How does a small protein hold on to a surface that offers so little to grip? The site in question lay on the D,D-heptose 1,7-bisphosphate phosphatase of a Parcubacteria group organism. It was mostly helical, with alanines, a leucine and a valine set among charged side chains of both signs. A binder had to cover the low, nonpolar patches while living with the charges around them.

The target sequence was: MRPAIFLDRDGVVNAAVHRDSPAMPEGTSYTAPYTLAEFKVLPGAAEAIRAFRALGFIVIAITNQPDVAYGNMTKESFSEILAATKKLGFDDIFVCAHGKNDGCECKKPKPGMILSAAKKWEIDLPKSYIIGDTANDIVAGKAAGCRSILLRRSYNEAEWGETDAVADDLAEAVKLIAEGKHI

The starting design, a 71-residue minibinder, was: QEKKLELRARSKEDLEKFIKFVREKGYNPKDKKFYLKLGDLVEEFANKNYPDFKYDYALAKEYAEKIKNYQ

Computed backbone of the complex, before any changes:
Amino acid sequence: MRPAIFLDRDGVVNAAVHRDSPAMPEGTSYTAPYTLAEFKVLPGAAEAIRAFRALGFIVIAITNQPDVAYGNMTKESFSEILAATKKLGFDDIFVCAHGKNDGCECKKPKPGMILSAAKKWEIDLPKSYIIGDTANDIVAGKAAGCRSILLRRSYNEAEWGETDAVADDLAEAVKLIAEGKHI
Amino acid sequence: QEKKLELRARSKEDLEKFIKFVREKGYNPKDKKFYLKLGDLVEEFANKNYPDFKYDYALAKEYAEKIKNYQ
């Protein structure tokens, strides 16, 4: 069995999009990109994916992408962003496209995508990490038996004390994991 | 297979050569920027010093673990 790195996409691999509009979903001021033009890969993301693979991890994207269901994103834009994501060197990508009321088992904070990946790839979950930017990532990882790293962002300060470690970016996360530190 | 394993378990001499190579490439092994380049640096080093040896992710992990303990 091999360990994995489970990466959230938005806020981890690509920038979350800040929205000032009162029409934004309840209480959220940061969202996924809705178009390819809004999809901004963060500095060092592709290099971090390569570095995790070089450390012997299977690197898997796990992402909630409900915005087609919510009417915020076209199917064409969804496909374009997914294609751009595929170019970043992941071993696999798991997407939950369900809305919040669809009753699925895959949408984070449920662990369904992580558990499906673990079955497909024979993953050693206790030696694996989830890296995310929200409480949903931390809860999903804990439910699956992974270790967790939260990337510090302006919108997630409340979660900094709820994770196994924090890092400012993926490069720091690579360093923490390579060194075997569990902060 | 046995020869490959022996190369991976080689002396502190091999680790010191790798660290020298890393520094000559302009990286500090304690810097997070080094870790982004770890696989590329190990592959280049192995190709130069062990030309019949095919890169394996276990080699990069071995060097990362050894560097942590090198001090």

All the structures and effects here came from computation, and none from experiment. In the starting model, the binder's second helix laid Tyr35 and Leu36 on the target, flanked by salt bridges to target Asp169 and Arg50, and its third helix added further packing. Each new design was made from the best one so far, the template, and compared with it.

We begin with K30D, a charge reversal in a binder loop where Lys30 only grazed target Lys175. When modeled, it appeared to leave binding essentially unaffected. Asp30 grazed the same lysine, probably too remotely for its charge to matter. The template stayed as it was.

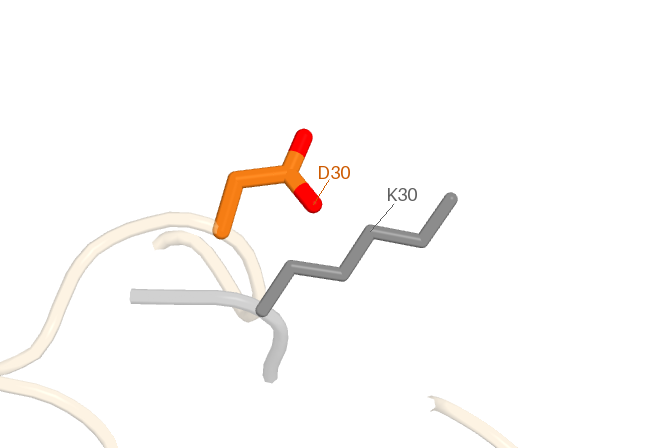
K30D, with no target residue near enough to draw; in the close-ups the old side chain is gray, the new one orange and target residues blue. Here and below, any dashes link polar atoms that lie close in one sampled model; some don't hold up in repeat predictions, and the text doesn't count them.

Next came Y35R/E43A, both in the second helix. Binder Tyr35 had rested on target Lys175 and Ala178, and binder Glu43 had formed a salt bridge with target Arg50. This binder was predicted to stick less well than the template and was set aside. It had no reliable pose from which to read contacts. Losing the aromatic ring, the salt bridge or both could have been responsible.

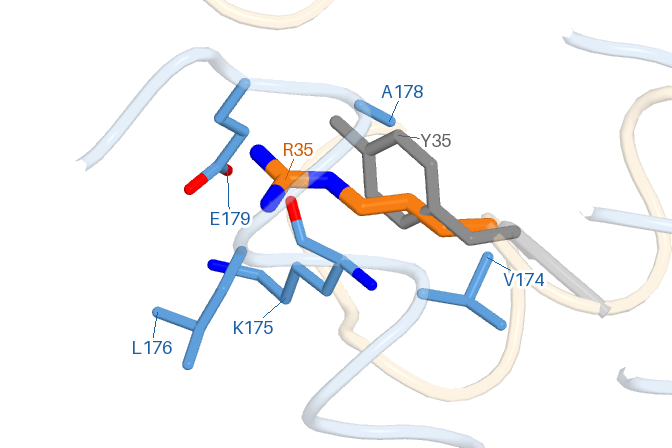
Y35R laid onto the earlier design's pose, near target Val174, Lys175, Ala178 and Glu179.

K32E reversed another charge on that helix. Binder Lys32 had paired with target Asp169 and lain against Ala171 and Glu172. With this replacement, the calculations suggested, the binder might well bind less avidly. No dependable placement emerged. A glutamate between two target carboxylates would presumably trade attraction for repulsion, and Lys32 was retained.

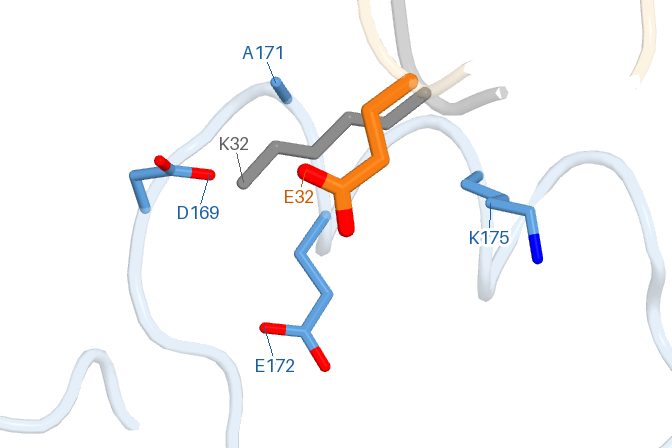
K32E beside target Asp169, Ala171, Glu172 and Lys175.

Then consider N28D/Y57G. Binder Asn28 sat in a loop with no lasting target contact, while binder Tyr57, in the third helix, packed against target Leu55 and Gly56. The modeled pair appeared to enhance binding. Asp28 still made no steady contact, and Gly57 merely skimmed target Ala54, Leu55 and Gly56. Perhaps removing the ring let the helix settle more comfortably, or the aspartate helped its loop, but neither replacement was tested alone. Both entered the template.

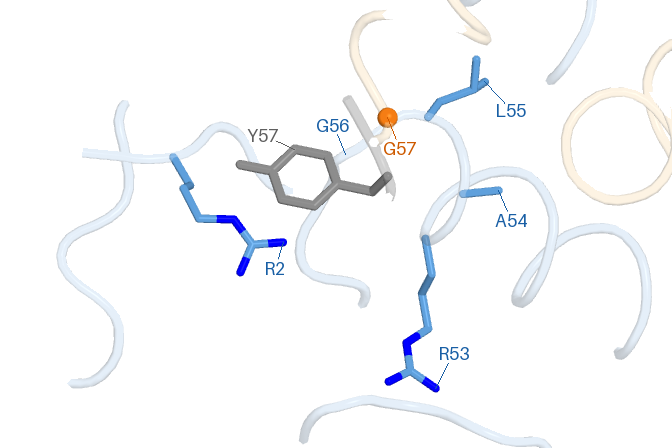
Y57G facing target Ala54, Leu55 and Gly56.

L36K/A60Y altered two helices at once. Binder Leu36 had nestled against target Glu47, Ala48 and Ala171, and binder Ala60 had lightly brushed target Ala54 and Leu55. The binder bearing both was predicted to stick far worse than the template. Its position on the target was uncertain. Burying a lysine's charge among alanines could be costly, as could fitting a tyrosine into an alanine's space. Neither was kept.

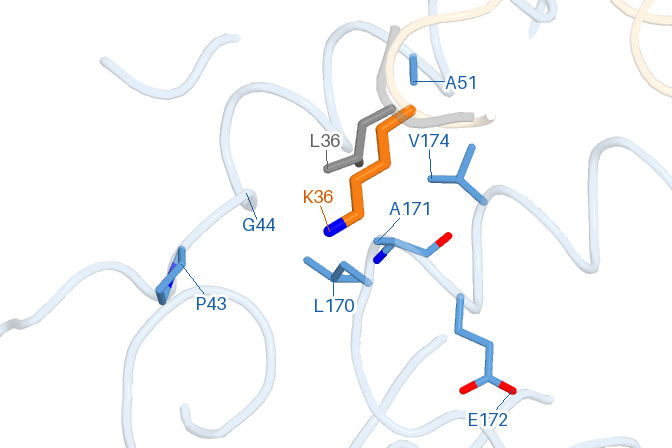
L36K laid onto the earlier design's pose, among target Gly44, Ala51, Ala171 and Val174.

L38A shortened a second-helix leucine that had only slight contact with target Leu55 and Ala178. With it, the binder was expected to bind far less avidly, and no convincing complex formed in the model. Such light contacts hardly explained the loss. Leu38 may have supported the binder's own helix packing, and it stayed.

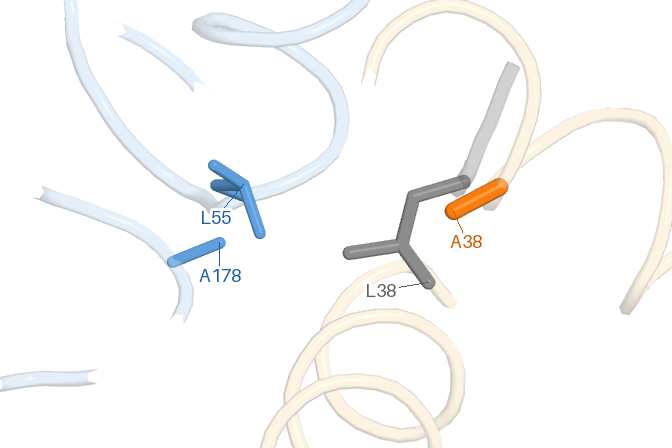
L38A opposite target Leu55 and Ala178.

In the third helix, E65R replaced a glutamate that just reached target Ala178. This replacement appeared in the model to strengthen binding. Arg65 now lay against target Glu179, although binder Tyr35 lost its packing on Ala178 and binder Lys68 lost a hydrogen bond to the Glu179 backbone. A long, positive side chain plausibly suited that acidic neighbor better, even without a modeled salt bridge. Arg65 joined the template.

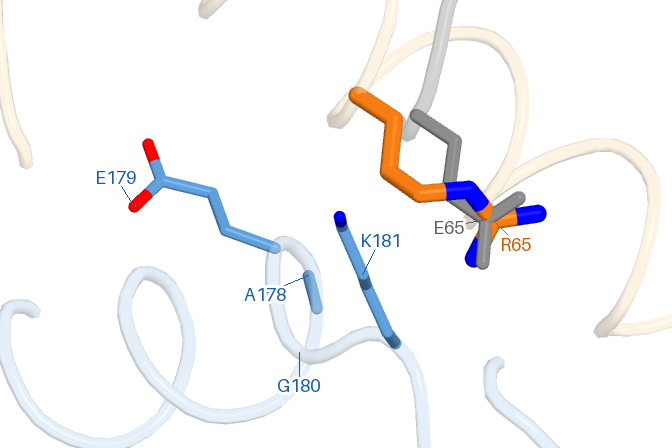
E65R near target Ala178, Glu179 and Lys181.

L36V made a conservative change to the binder leucine seated on target Glu47, Ala48 and Ala171. This design was predicted to hold the target far more weakly than the template. Val36 still touched Glu47 and Ala171 but no longer reached Ala48. Elsewhere, binder Tyr35 came off target Val174, binder Arg65 came off target Glu179, and binder Lys37 sat close to the like charge of target Arg50. The shorter, beta-branched side chain seemed to unsettle the wider interface, so the leucine remained.

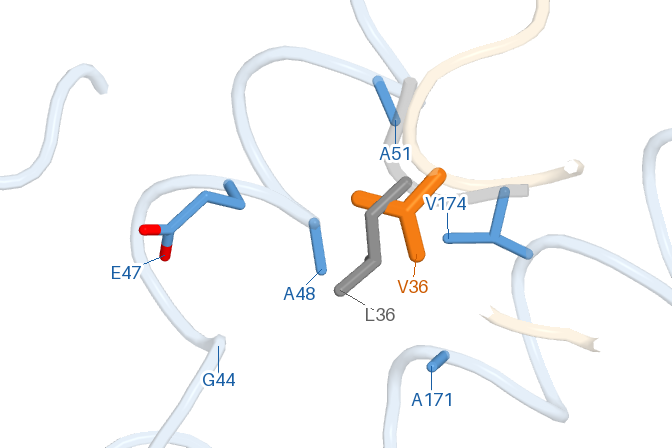
L36V with target Glu47, Ala48, Ala171 and Val174.

L36A cut the same side chain, with the same three partners, back to a methyl group. The computed result was a binder that might well bind far less avidly. It found no trustworthy pose and was dropped. As with valine, the likely trouble was unfilled space: the target's small alanines relied on the binder to supply the bulk.

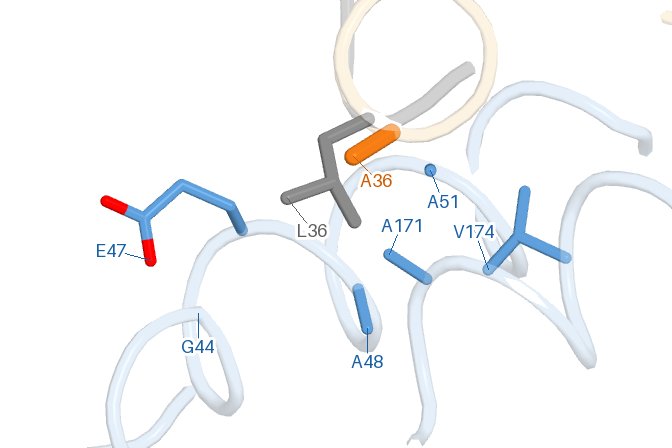
L36A with target Glu47, Ala48, Ala171 and Val174.

R10K exchanged one positive residue for another in the binder's first helix, where Arg10 had no persistent contact with the target. As modeled, it appeared to improve binding. Lys10 had no persistent contact either, so the interface offered no explanation. The replacement was carried into the template.

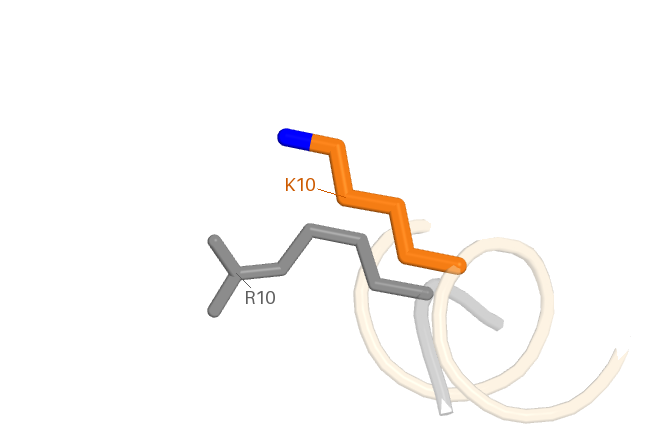
R10K, with no target residue close enough to be drawn.

D40W/G57L introduced two large nonpolar side chains. Binder Asp40 had formed a salt bridge with target Arg50, and binder Gly57 had skimmed target Ala54, Leu55 and Gly56. The binder bearing this pair was predicted to stick much more poorly than the template, and it could not be placed with confidence. Tryptophan gave up the charge pair, and leucine may have crowded a close approach, but their effects could not be separated. Both were discarded.

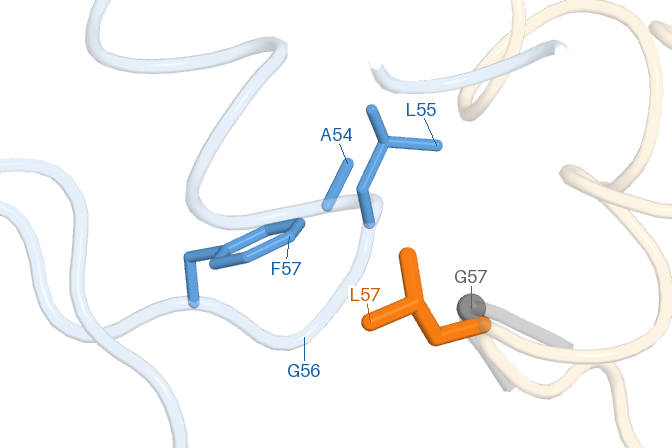
G57L laid onto the earlier design's pose, against target Ala54, Leu55, Gly56 and Phe57.

K61Y put a ring in the third helix, where binder Lys61 had packed on target Leu55. With tyrosine there, the prediction was for far less avid binding. Yet Tyr61 touched target Leu55, Phe57 and Ala178, and binder Tyr35 regained Ala178 and formed a hydrogen bond to target Glu179. Against these gains, binder Arg65 lost its hold on Glu179. The contacts did not readily account for so large a drop, though the ring may have shifted the helix. Lys61 was kept.

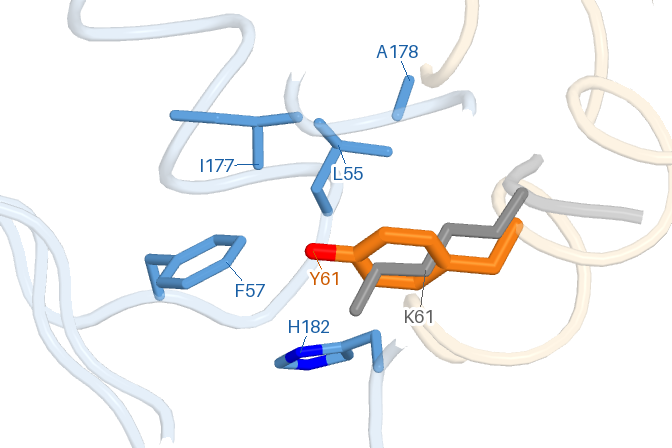
K61Y with target Leu55, Phe57 and Ala178.

L36Y/K61M revisited binder Leu36, on target Glu47, Ala48 and Ala171, together with binder Lys61, on target Leu55. Modeling indicated that the combination severely impaired binding, and it gave no credible pose. Tyrosine may have been too large for the leucine's seat, while methionine, like tyrosine before it, removed the charge at position 61. The blame could not be divided, and the template stood.

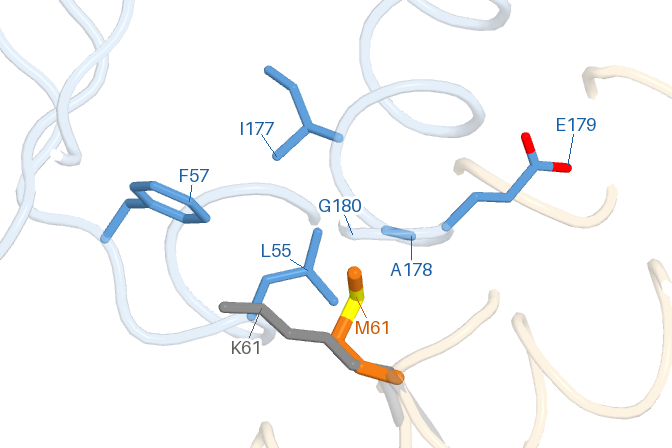
K61M laid onto the earlier design's pose, near target Leu55, Phe57 and Ala178.

Y35R then returned on its own. In this template, binder Tyr35 lay across target Val174 and Lys175. The arginine design was predicted to stick far worse, again without a well-defined pose. This time the replacement alone was responsible, probably because it removed a broad packing surface and brought a positive charge toward Lys175. The tyrosine stayed.

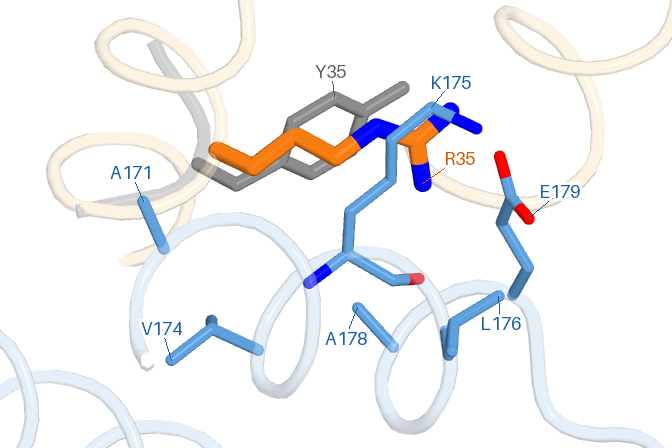
Y35R laid onto the earlier design's pose, by target Val174, Lys175 and Ala178.

L38M offered a flexible side chain of similar size in place of the binder leucine that brushed target Leu55 and Ala178. By prediction, this binder might well bind much less avidly. Met38 brushed the same residues, but binder Arg65 lost its packing on target Glu179. Since both alanine and methionine fared badly, leucine's particular shape may have kept the binding helices aligned. The replacement was not adopted.

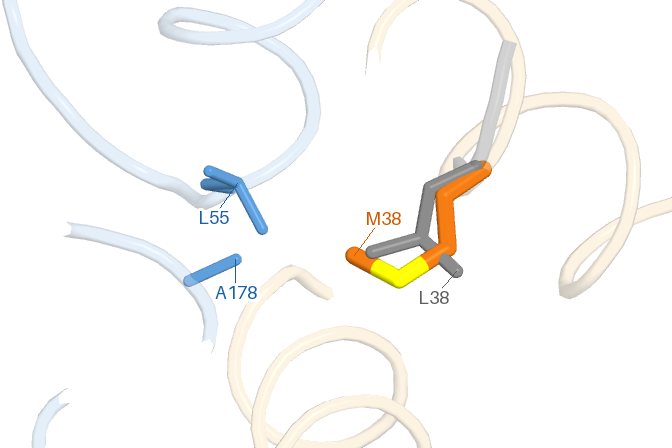
L38M opposite target Leu55 and Ala178.

The best design overall therefore carried R10K/N28D/Y57G/E65R. It had a confidently modeled interface and was predicted to bind far better than the starting design.

Its sequence was: QEKKLELRAKSKEDLEKFIKFVREKGYDPKDKKFYLKLGDLVEEFANKNYPDFKYDGALAKEYARKIKNYQ

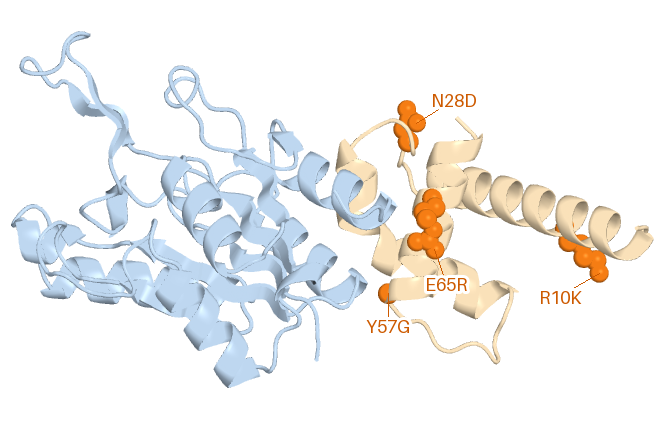
The final complex, with the target pale blue, the binder pale orange and the side chains that differ from the start as orange spheres.

So what did this target want? The predictions favored closely fitting nonpolar side chains on the binder's second helix: leucine at 36 against target Glu47, Ala48 and Ala171, tyrosine at 35 over target Val174 and Lys175, and leucine at 38 in a supporting role. Around them they favored complementary charges, with binder Lys32 at target Asp169, binder Asp40 at target Arg50 and binder Arg65 beside target Glu179.

Binder Lys61 on target Leu55, Ala64 on target Ala178, Lys68 on target Glu179 and a hydrogen bond from binder Tyr55 to the target's Ala54 backbone completed the interface. Glycine at binder position 57 did well, though it was only tested in company. The predictions argued against shrinking Leu36, substituting Leu38, placing an acid at 32 or an arginine at 35, and putting a ring at 61, even though that ring touched more of the target.